# Remodelling a minibinder against an Aureispira DsbD N-terminal domain protein

Target sequence: MKYLFSILFVTFTTLSFAQTNNVVSWTFESKKTAPNEYTVVMKATVSNGWYIYSQYLESDDGPVPTQIVLEENEGIVLEGKATEEGTKIAGFDDMFGMNITKYKKQLVITQKVKAKKLEKFKGYITFMSCNDNQCLPPSDVPFEITLK

Starting binder, 93 residues: SLKEEIESIYRRMADELQRVFEELSGDEAGRAAQRVIRKYGRELEALAEEHPEATEELKQEYMRNPQSEVMKNMMRIARLIVPYEKRKAAERQ

Structure prediction before any mutation:
Amino acid sequence: MKYLFSILFVTFTTLSFAQTNNVVSWTFESKKTAPNEYTVVMKATVSNGWYIYSQYLESDDGPVPTQIVLEENEGIVLEGKATEEGTKIAGFDDMFGMNITKYKKQLVITQKVKAKKLEKFKGYITFMSCNDNQCLPPSDVPFEITLK
Amino acid sequence: SLKEEIESIYRRMADELQRVFEELSGDEAGRAAQRVIRKYGRELEALAEEHPEATEELKQEYMRNPQSEVMKNMMRIARLIVPYEKRKAAERQ
């Protein structure tokens, strides 16, 4: 139980973060791009009619942004910002009453990583998803990728 | 009312987590935050066991209104936890 979000899943059933998010599914992979350099790809597949939010939002008062939280590992260095690709929707969001950047169908997050071969790229992604009528509570998904 | 009880639990959980992260750091903050989360999680579980249909209906109501006090505090809790875990991962000492 290394992550505080994981504790929420153990102690609660109907009114909390305990429910898995069934409208967004994640896949994780890596590709070696140079000696000691990898590109990690984290892809959200978003159910029809639903959205996921960008890592980079203008306000702290709106939806929870997608965020990558890494487990401590001295052998791994992130290089630069994680980039985003997908079907982007940016502008005023009526549900939150502010300008929001979100994605439908998919969000592909790409992070450049410096590491030795076989290091573990491990942690969790926290995220939030809504459709036009409702939002699910903030959720997390653990990941573990061996860089190879 | 049940709605007010749930609102109070999420508000108090968010307030206590904020205080933990303002006053403590490192492993001590993590242990204190775990205790806060487990404490209020048990309170919510007890309400759900006592009022299973009413709590489920309220959950659906909260999901339809992200500006409700419950949803705002759920988002606030997430915003308190994630920066702490990022800082902890960055501190390798």

Our target was an Aureispira protein containing a thiol:disulfide interchange protein DsbD N-terminal domain. The binder's fourth helix initially lay across target strands and loops, including Asp60 to Val64. Its third helix met target Cys135, while the first two faced the target's hydrophobic N-terminal segment.

All structures and binding effects here came from computation, not experiment. Each mutant was built from and compared with the working design, the best so far.

## R79T

Binder Arg79, in helix 4, touched target Asp60 and hydrogen-bonded to the backbone of Asp60, Gly62 and Pro63. If threonine was introduced, binding was predicted to weaken greatly. No reliable arrangement emerged, perhaps because threonine was too short to reach that loop.

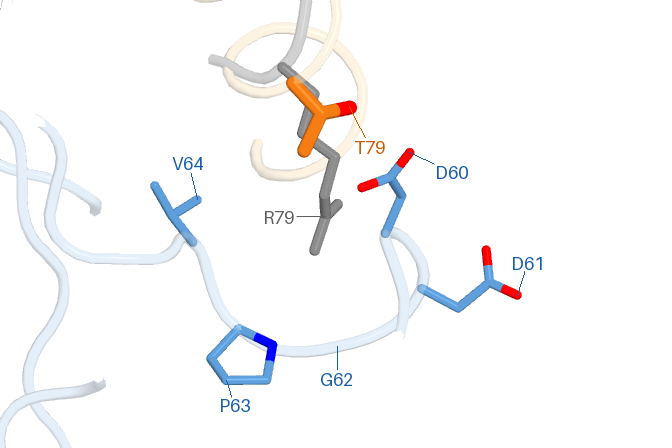
R79T beside target Asp60 to Val64, with the old side chain gray, the new one orange and target residues blue. Dashes in these pictures mark polar contacts in a single prediction; the discussion ignores those that don't recur across predictions.

## R79I

Isoleucine next replaced the same loop-binding arginine. It seemed highly unfavorable to predicted binding. The model again could not place the binder convincingly; a hydrocarbon side chain has no hydrogen-bond donors to offer backbone carbonyls.

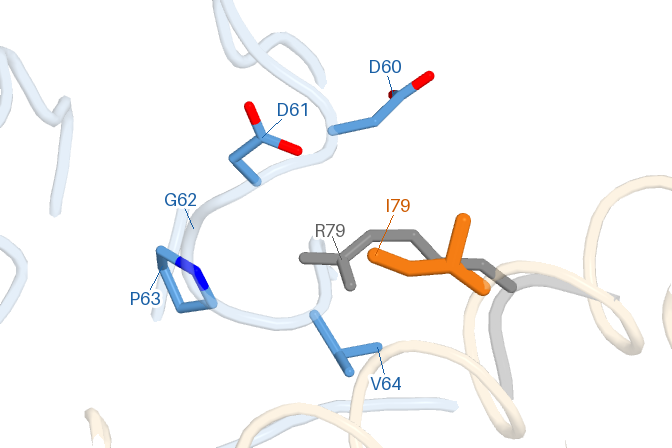
R79I beside target Asp60 to Val64.

## R42K/Q67L

Binder Arg42, in helix 2, grazed target Thr11, and the binder's loop residue Gln67 grazed target Met95 and Phe96. In the modelling, the pair appeared neutral and was not kept. Lys42 found no lasting partner and Leu67 remained peripheral, so probably little was at stake.

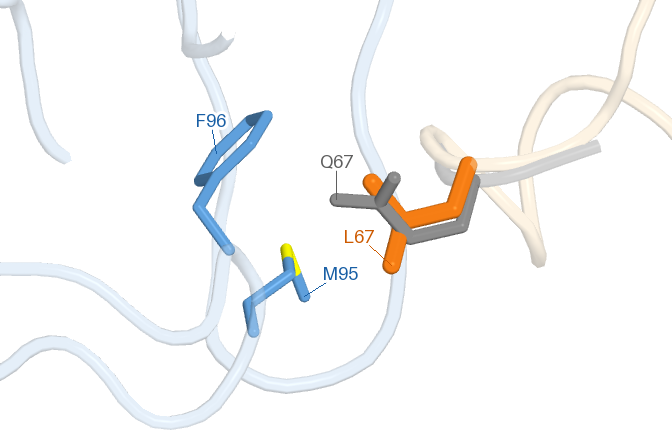
Q67L near target Met95 and Phe96.

## M63H/R79A

Binder Met63, in helix 3, lay against target Cys135, Leu136 and Pro137, with a backbone-to-backbone hydrogen bond to Cys135; Arg79 held the Asp60 loop. Upon both substitutions, the complex was predicted to form far less readily. Its geometry was uncertain. Losing the arginine might have sufficed, leaving histidine's effect unknown.

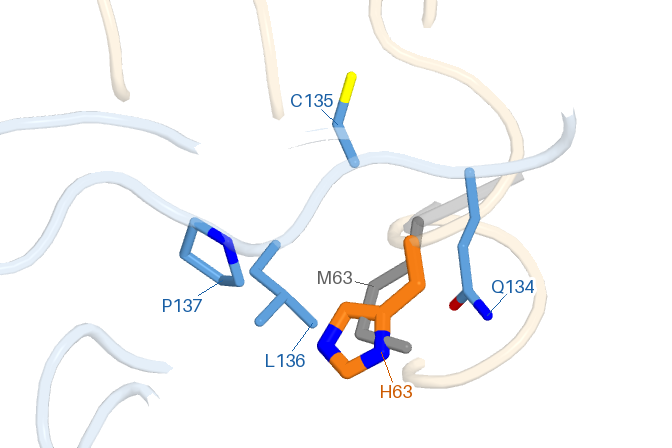
M63H, laid onto the earlier design's pose, beside target Gln134 to Pro137.

## M74L

Binder Met74, in helix 4, touched target Phe17 and Pro137. With leucine introduced, predicted binding stayed about the same, and methionine remained. Leucine preserved both contacts and added target Pro138, while binder Glu85 lost target Tyr124. Either hydrophobic side chain apparently suited this spot.

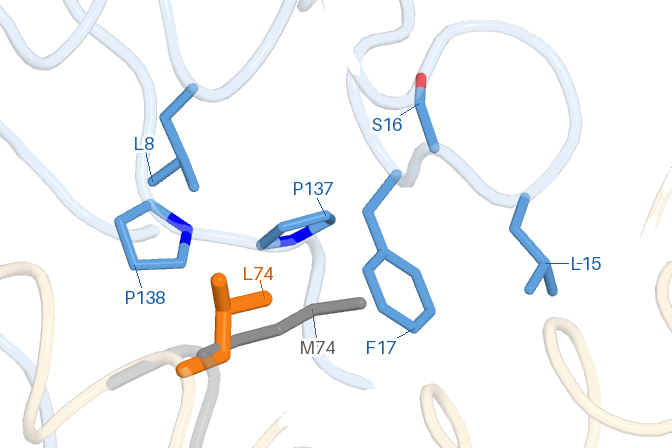
M74L among target Phe17, Pro137 and Pro138.

## M63N/R92Y

Binder Met63 rested on target Cys135 to Pro137, and Arg92, near the end of helix 4, skimmed target Glu74. The pair seemed favorable to predicted binding, and this mutant became the working design.

Asn63 kept the backbone bond to target Cys135 and added a hydrogen bond to target Gln19, while Tyr92 leaned on target Glu72. The binder also shifted, bringing its Ile6 and Leu44 against target Phe17. The new polar bond plausibly helped, but neither substitution could be credited alone.

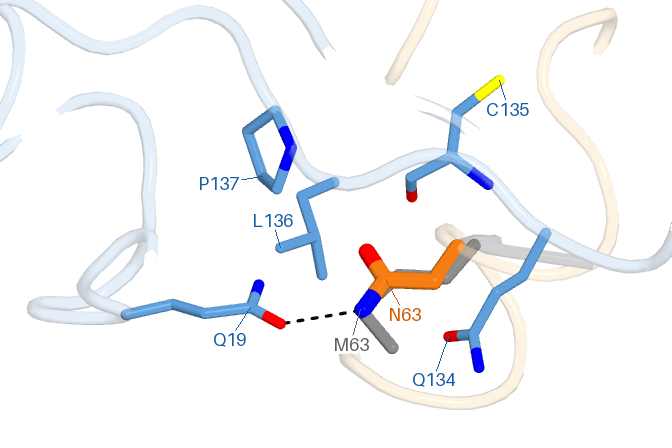
M63N beside target Gln19 and Gln134 to Pro137.

## N63F/V82F

Binder Asn63 linked target Gln19 and Cys135; Val82, in helix 4, sat against target Gln67 and Thr126. In the calculations, two phenylalanines appeared to compromise binding severely. Phe63 kept the backbone bond but could not hydrogen-bond to Gln19, and Phe82 exchanged Thr126 for target Val69. Lost polarity, added bulk or both may have been responsible.

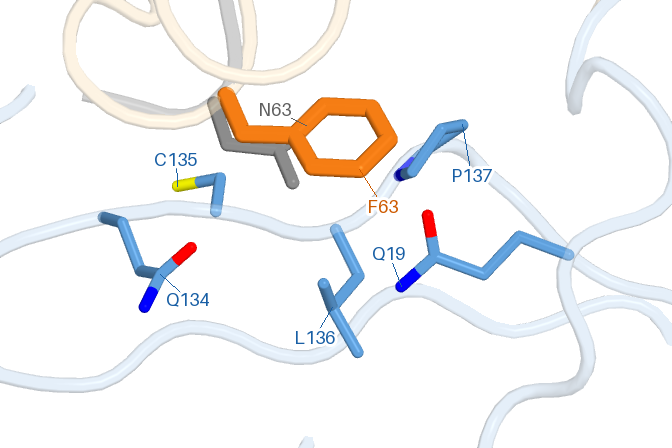
N63F beside target Gln19 and Gln134 to Pro137.

## M71F/R79M

Binder Met71, in helix 4, brushed target Met128 and Cys135 to Pro137, while Arg79 bonded to the Asp60 loop. Upon these substitutions, the modelled complex formed far less readily, with no dependable placement. Methionine offered length without arginine's donors, a likely explanation, although Phe71 could have contributed.

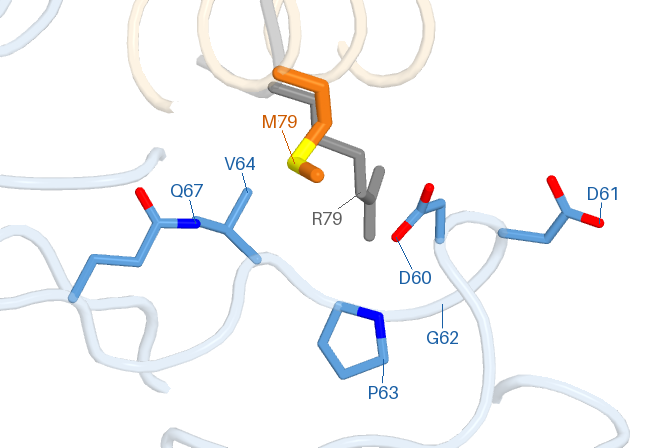
R79M beside target Asp60 to Val64 and Gln67.

## Y10W

Binder Tyr10, in helix 1, touched target Leu15 and Phe17 and hydrogen-bonded to the Leu15 backbone. If tryptophan took its place, binding was expected to weaken. Trp10 gave up those interactions for target Phe12, suggesting that the larger ring fitted this segment less well.

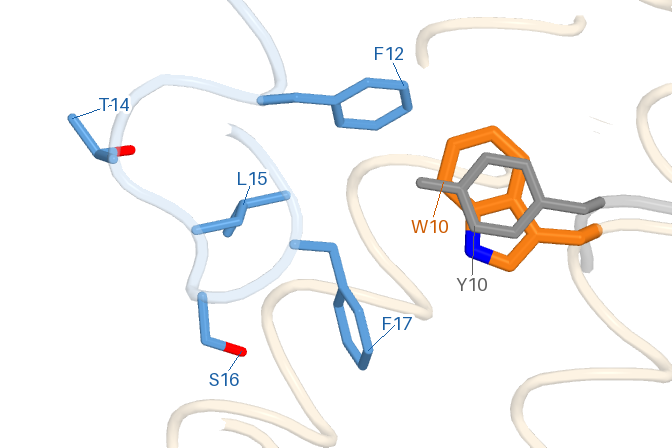
Y10W near target Phe12 and Thr14 to Phe17.

## N63Q

Binder Asn63, bonded to target Gln19 and Cys135, was lengthened by one methylene. This seemed unfavorable to computed binding. Gln63 retained the backbone bond and touched target Pro137, but lost the Gln19 hydrogen bond. The amide's reach apparently mattered as well as its chemistry.

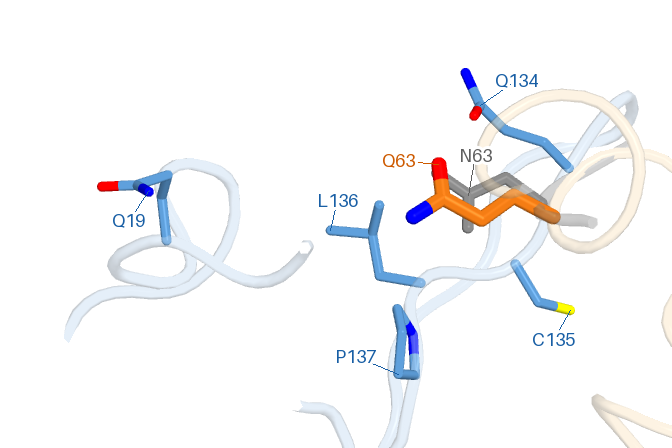
N63Q beside target Gln19 and Gln134 to Pro137.

## Q34G/L44F

In binder helix 2, Gln34 contacted target Ile7, and Leu44 contacted target Phe17. As modelled, the pair appeared to compromise binding. Gly34 scarcely reached Ile7, while Phe44 still met Phe17. Glycine may have cost packing and helix stability, though the phenylalanine could not be excluded as a cause.

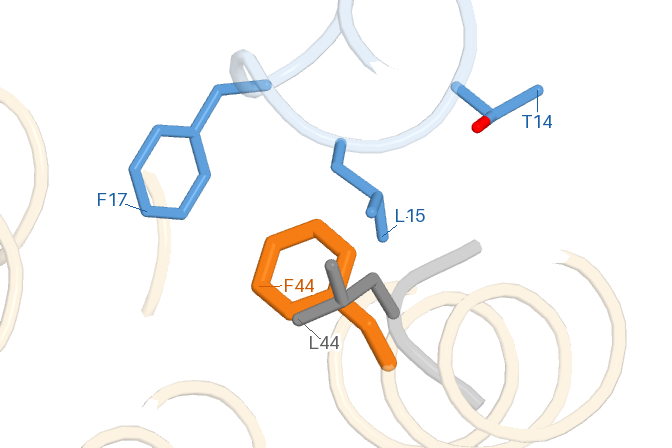
L44F near target Thr14, Leu15 and Phe17.

## M75I/K88Y

In binder helix 4, Met75 nestled against target Val64, Phe96 and Met128, and Lys88 formed a salt bridge with target Glu72. Upon both substitutions, the complex was predicted to form about as readily, and neither was retained.

Ile75 kept Val64 and Met128, while Tyr88 traded the salt bridge for contact with target Phe5. Binder Arg79 gained a salt bridge with target Asp60, so gains may have offset losses.

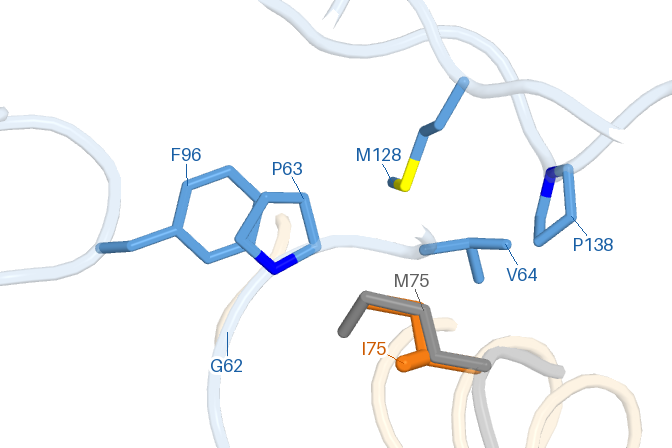
M75I among target Val64, Phe96 and Met128.

## L44V

Binder Leu44, against target Phe17, was shortened. With valine introduced, predicted binding stayed about the same, and leucine remained. Val44 still touched Phe17, as binder Tyr62 and Met74 now did, so a smaller hydrophobic residue seemed sufficient.

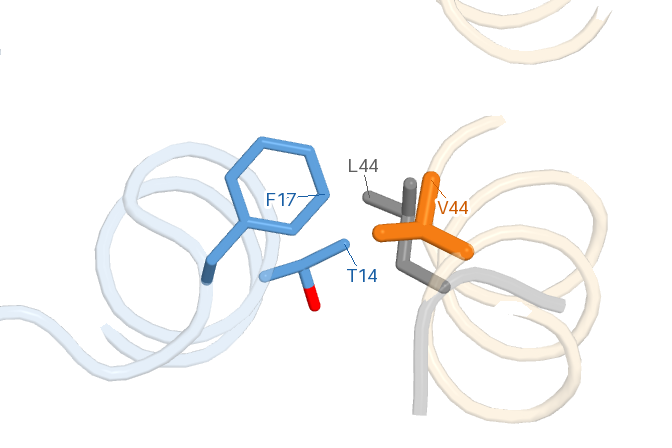
L44V near target Thr14 and Phe17.

## D27S/V82M

Binder Asp27, in helix 2, lightly touched target Tyr3, and Val82 met target Gln67 and Thr126. The pair seemed unfavorable to predicted binding.

Ser27 had no consistent partner. Met82 additionally reached target Leu8, Val64 and Pro65 and made a hydrogen bond involving backbone with target Gln67, while binder Lys86 lost target Val69. These contacts did not readily explain the decline, and neither substitution was tested alone.

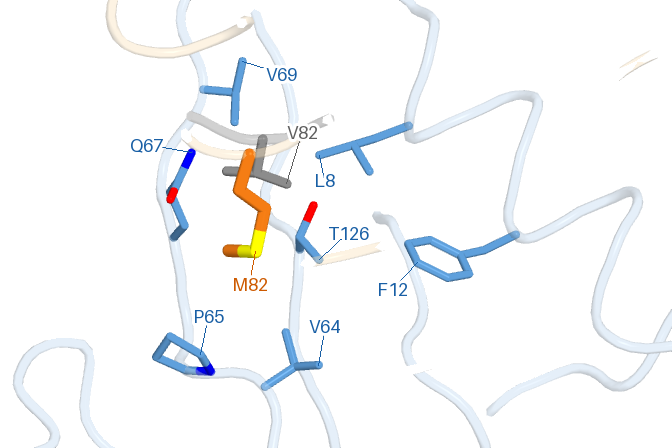
V82M among target Leu8, Val64, Pro65, Gln67 and Thr126.

## A78G

Binder Ala78, in helix 4, fitted against target Phe12, Val64 and Pro138. In the calculations, glycine appeared to compromise binding. Only a faint contact with Phe12 survived; removing the methyl group probably left a gap and may have loosened the helix.

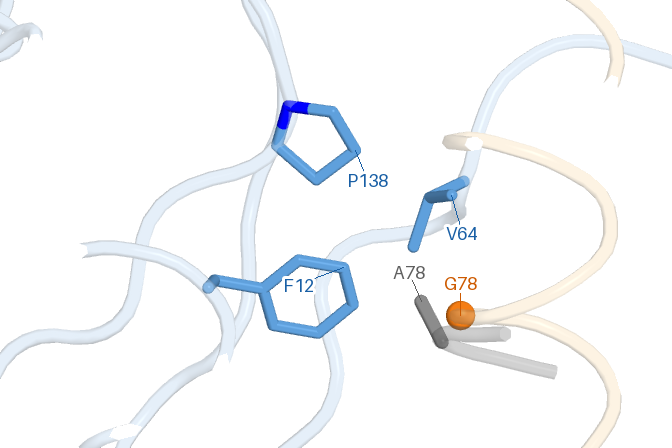
A78G among target Phe12, Val64 and Pro138.

## M75N

Binder Met75 occupied the patch formed by target Val64, Phe96 and Met128. Upon substitution with asparagine, the complex was predicted to form far less readily, and no trustworthy arrangement emerged. Since isoleucine had been tolerated alongside K88Y, the likely problem was a polar amide among greasy side chains.

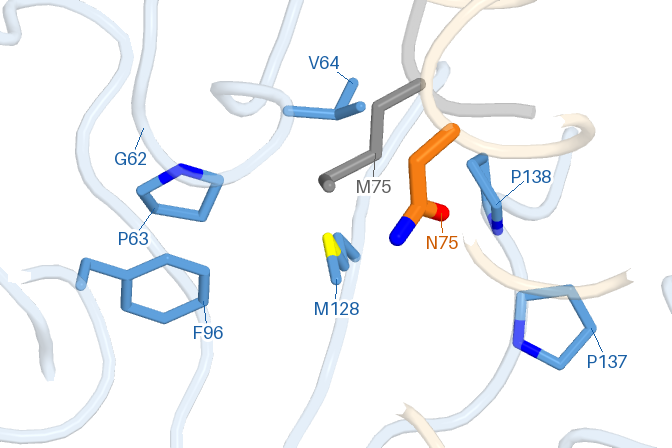
M75N among target Val64, Phe96 and Met128.

## G30N/A89F

Binder Gly30, in helix 2, grazed target Ile7, and Ala89, in helix 4, touched target Leu70. With both substitutions introduced, expected binding stayed about the same, so the working design stood. Asn30 made no persistent contact and Phe89 simply kept Leu70, suggesting room for bulk but little reward.

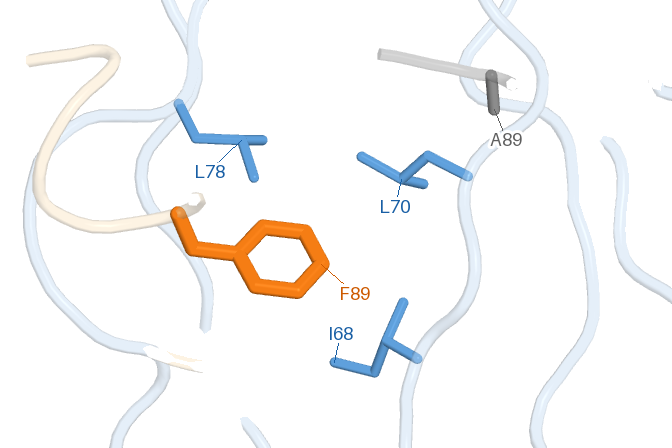
A89F near target Ile68, Leu70 and Leu78, with the old binder laid onto the new pose.

## A78H

Binder Ala78, against target Phe12, Val64 and Pro138, was enlarged to histidine. This seemed favorable to predicted binding, and it was carried forward.

His78 kept Pro138 and hydrogen-bonded to target Asp140. Elsewhere, binder Glu85 gained contact with target Ser6 and a hydrogen bond to target Tyr124, while binder Tyr10 lost target Leu15. Reaching a polar partner beyond alanine's range probably helped outweigh the lost contacts.

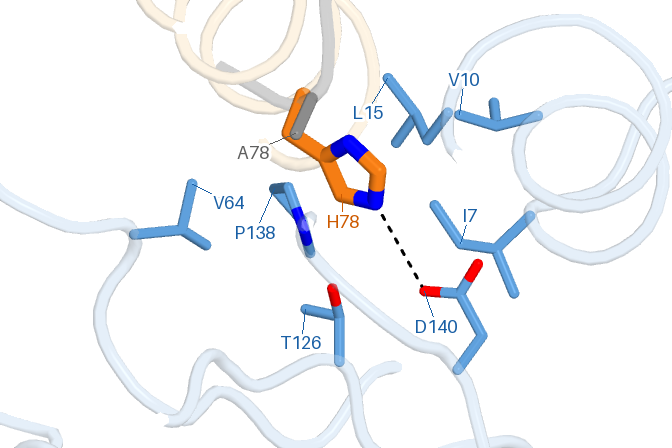
A78H near target Val64, Thr126, Pro138 and Asp140.

## What this target wanted from a binder

The best design overall carried M63N/A78H/R92Y. Its interface was modelled with confidence, and its predicted binding was far better than at the start.

Final sequence: SLKEEIESIYRRMADELQRVFEELSGDEAGRAAQRVIRKYGRELEALAEEHPEATEELKQEYNRNPQSEVMKNMMRIHRLIVPYEKRKAAEYQ

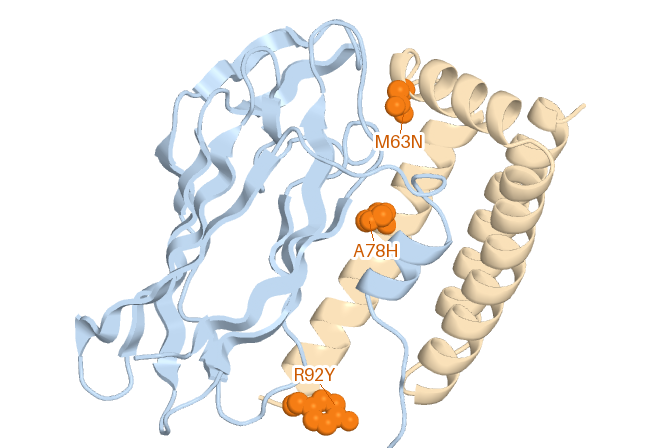
The whole final complex, with the target pale blue, the binder pale orange and side chains differing from the start as orange spheres.

The predictions favored an interface centered on binder helix 4: arginine at 79 to hydrogen-bond with the target's Asp60 loop, a hydrophobic residue at 75 against target Val64, Phe96 and Met128, and histidine at 78 to reach target Asp140. In helix 3, they favored asparagine at 63, whose side chain met target Gln19 while its backbone paired with target Cys135. Tyrosine at 92 accompanied it, with its own contribution unresolved.

Around target Phe17, the models preferred tyrosine to tryptophan at binder position 10 and tolerated modest hydrophobic changes at 44 and 74. They argued against replacing Arg79, putting asparagine at 75, lengthening Asn63 or stripping position 78 to glycine. Larger residues at 82 also fared poorly, though only in paired substitutions, so valine remained the safer choice.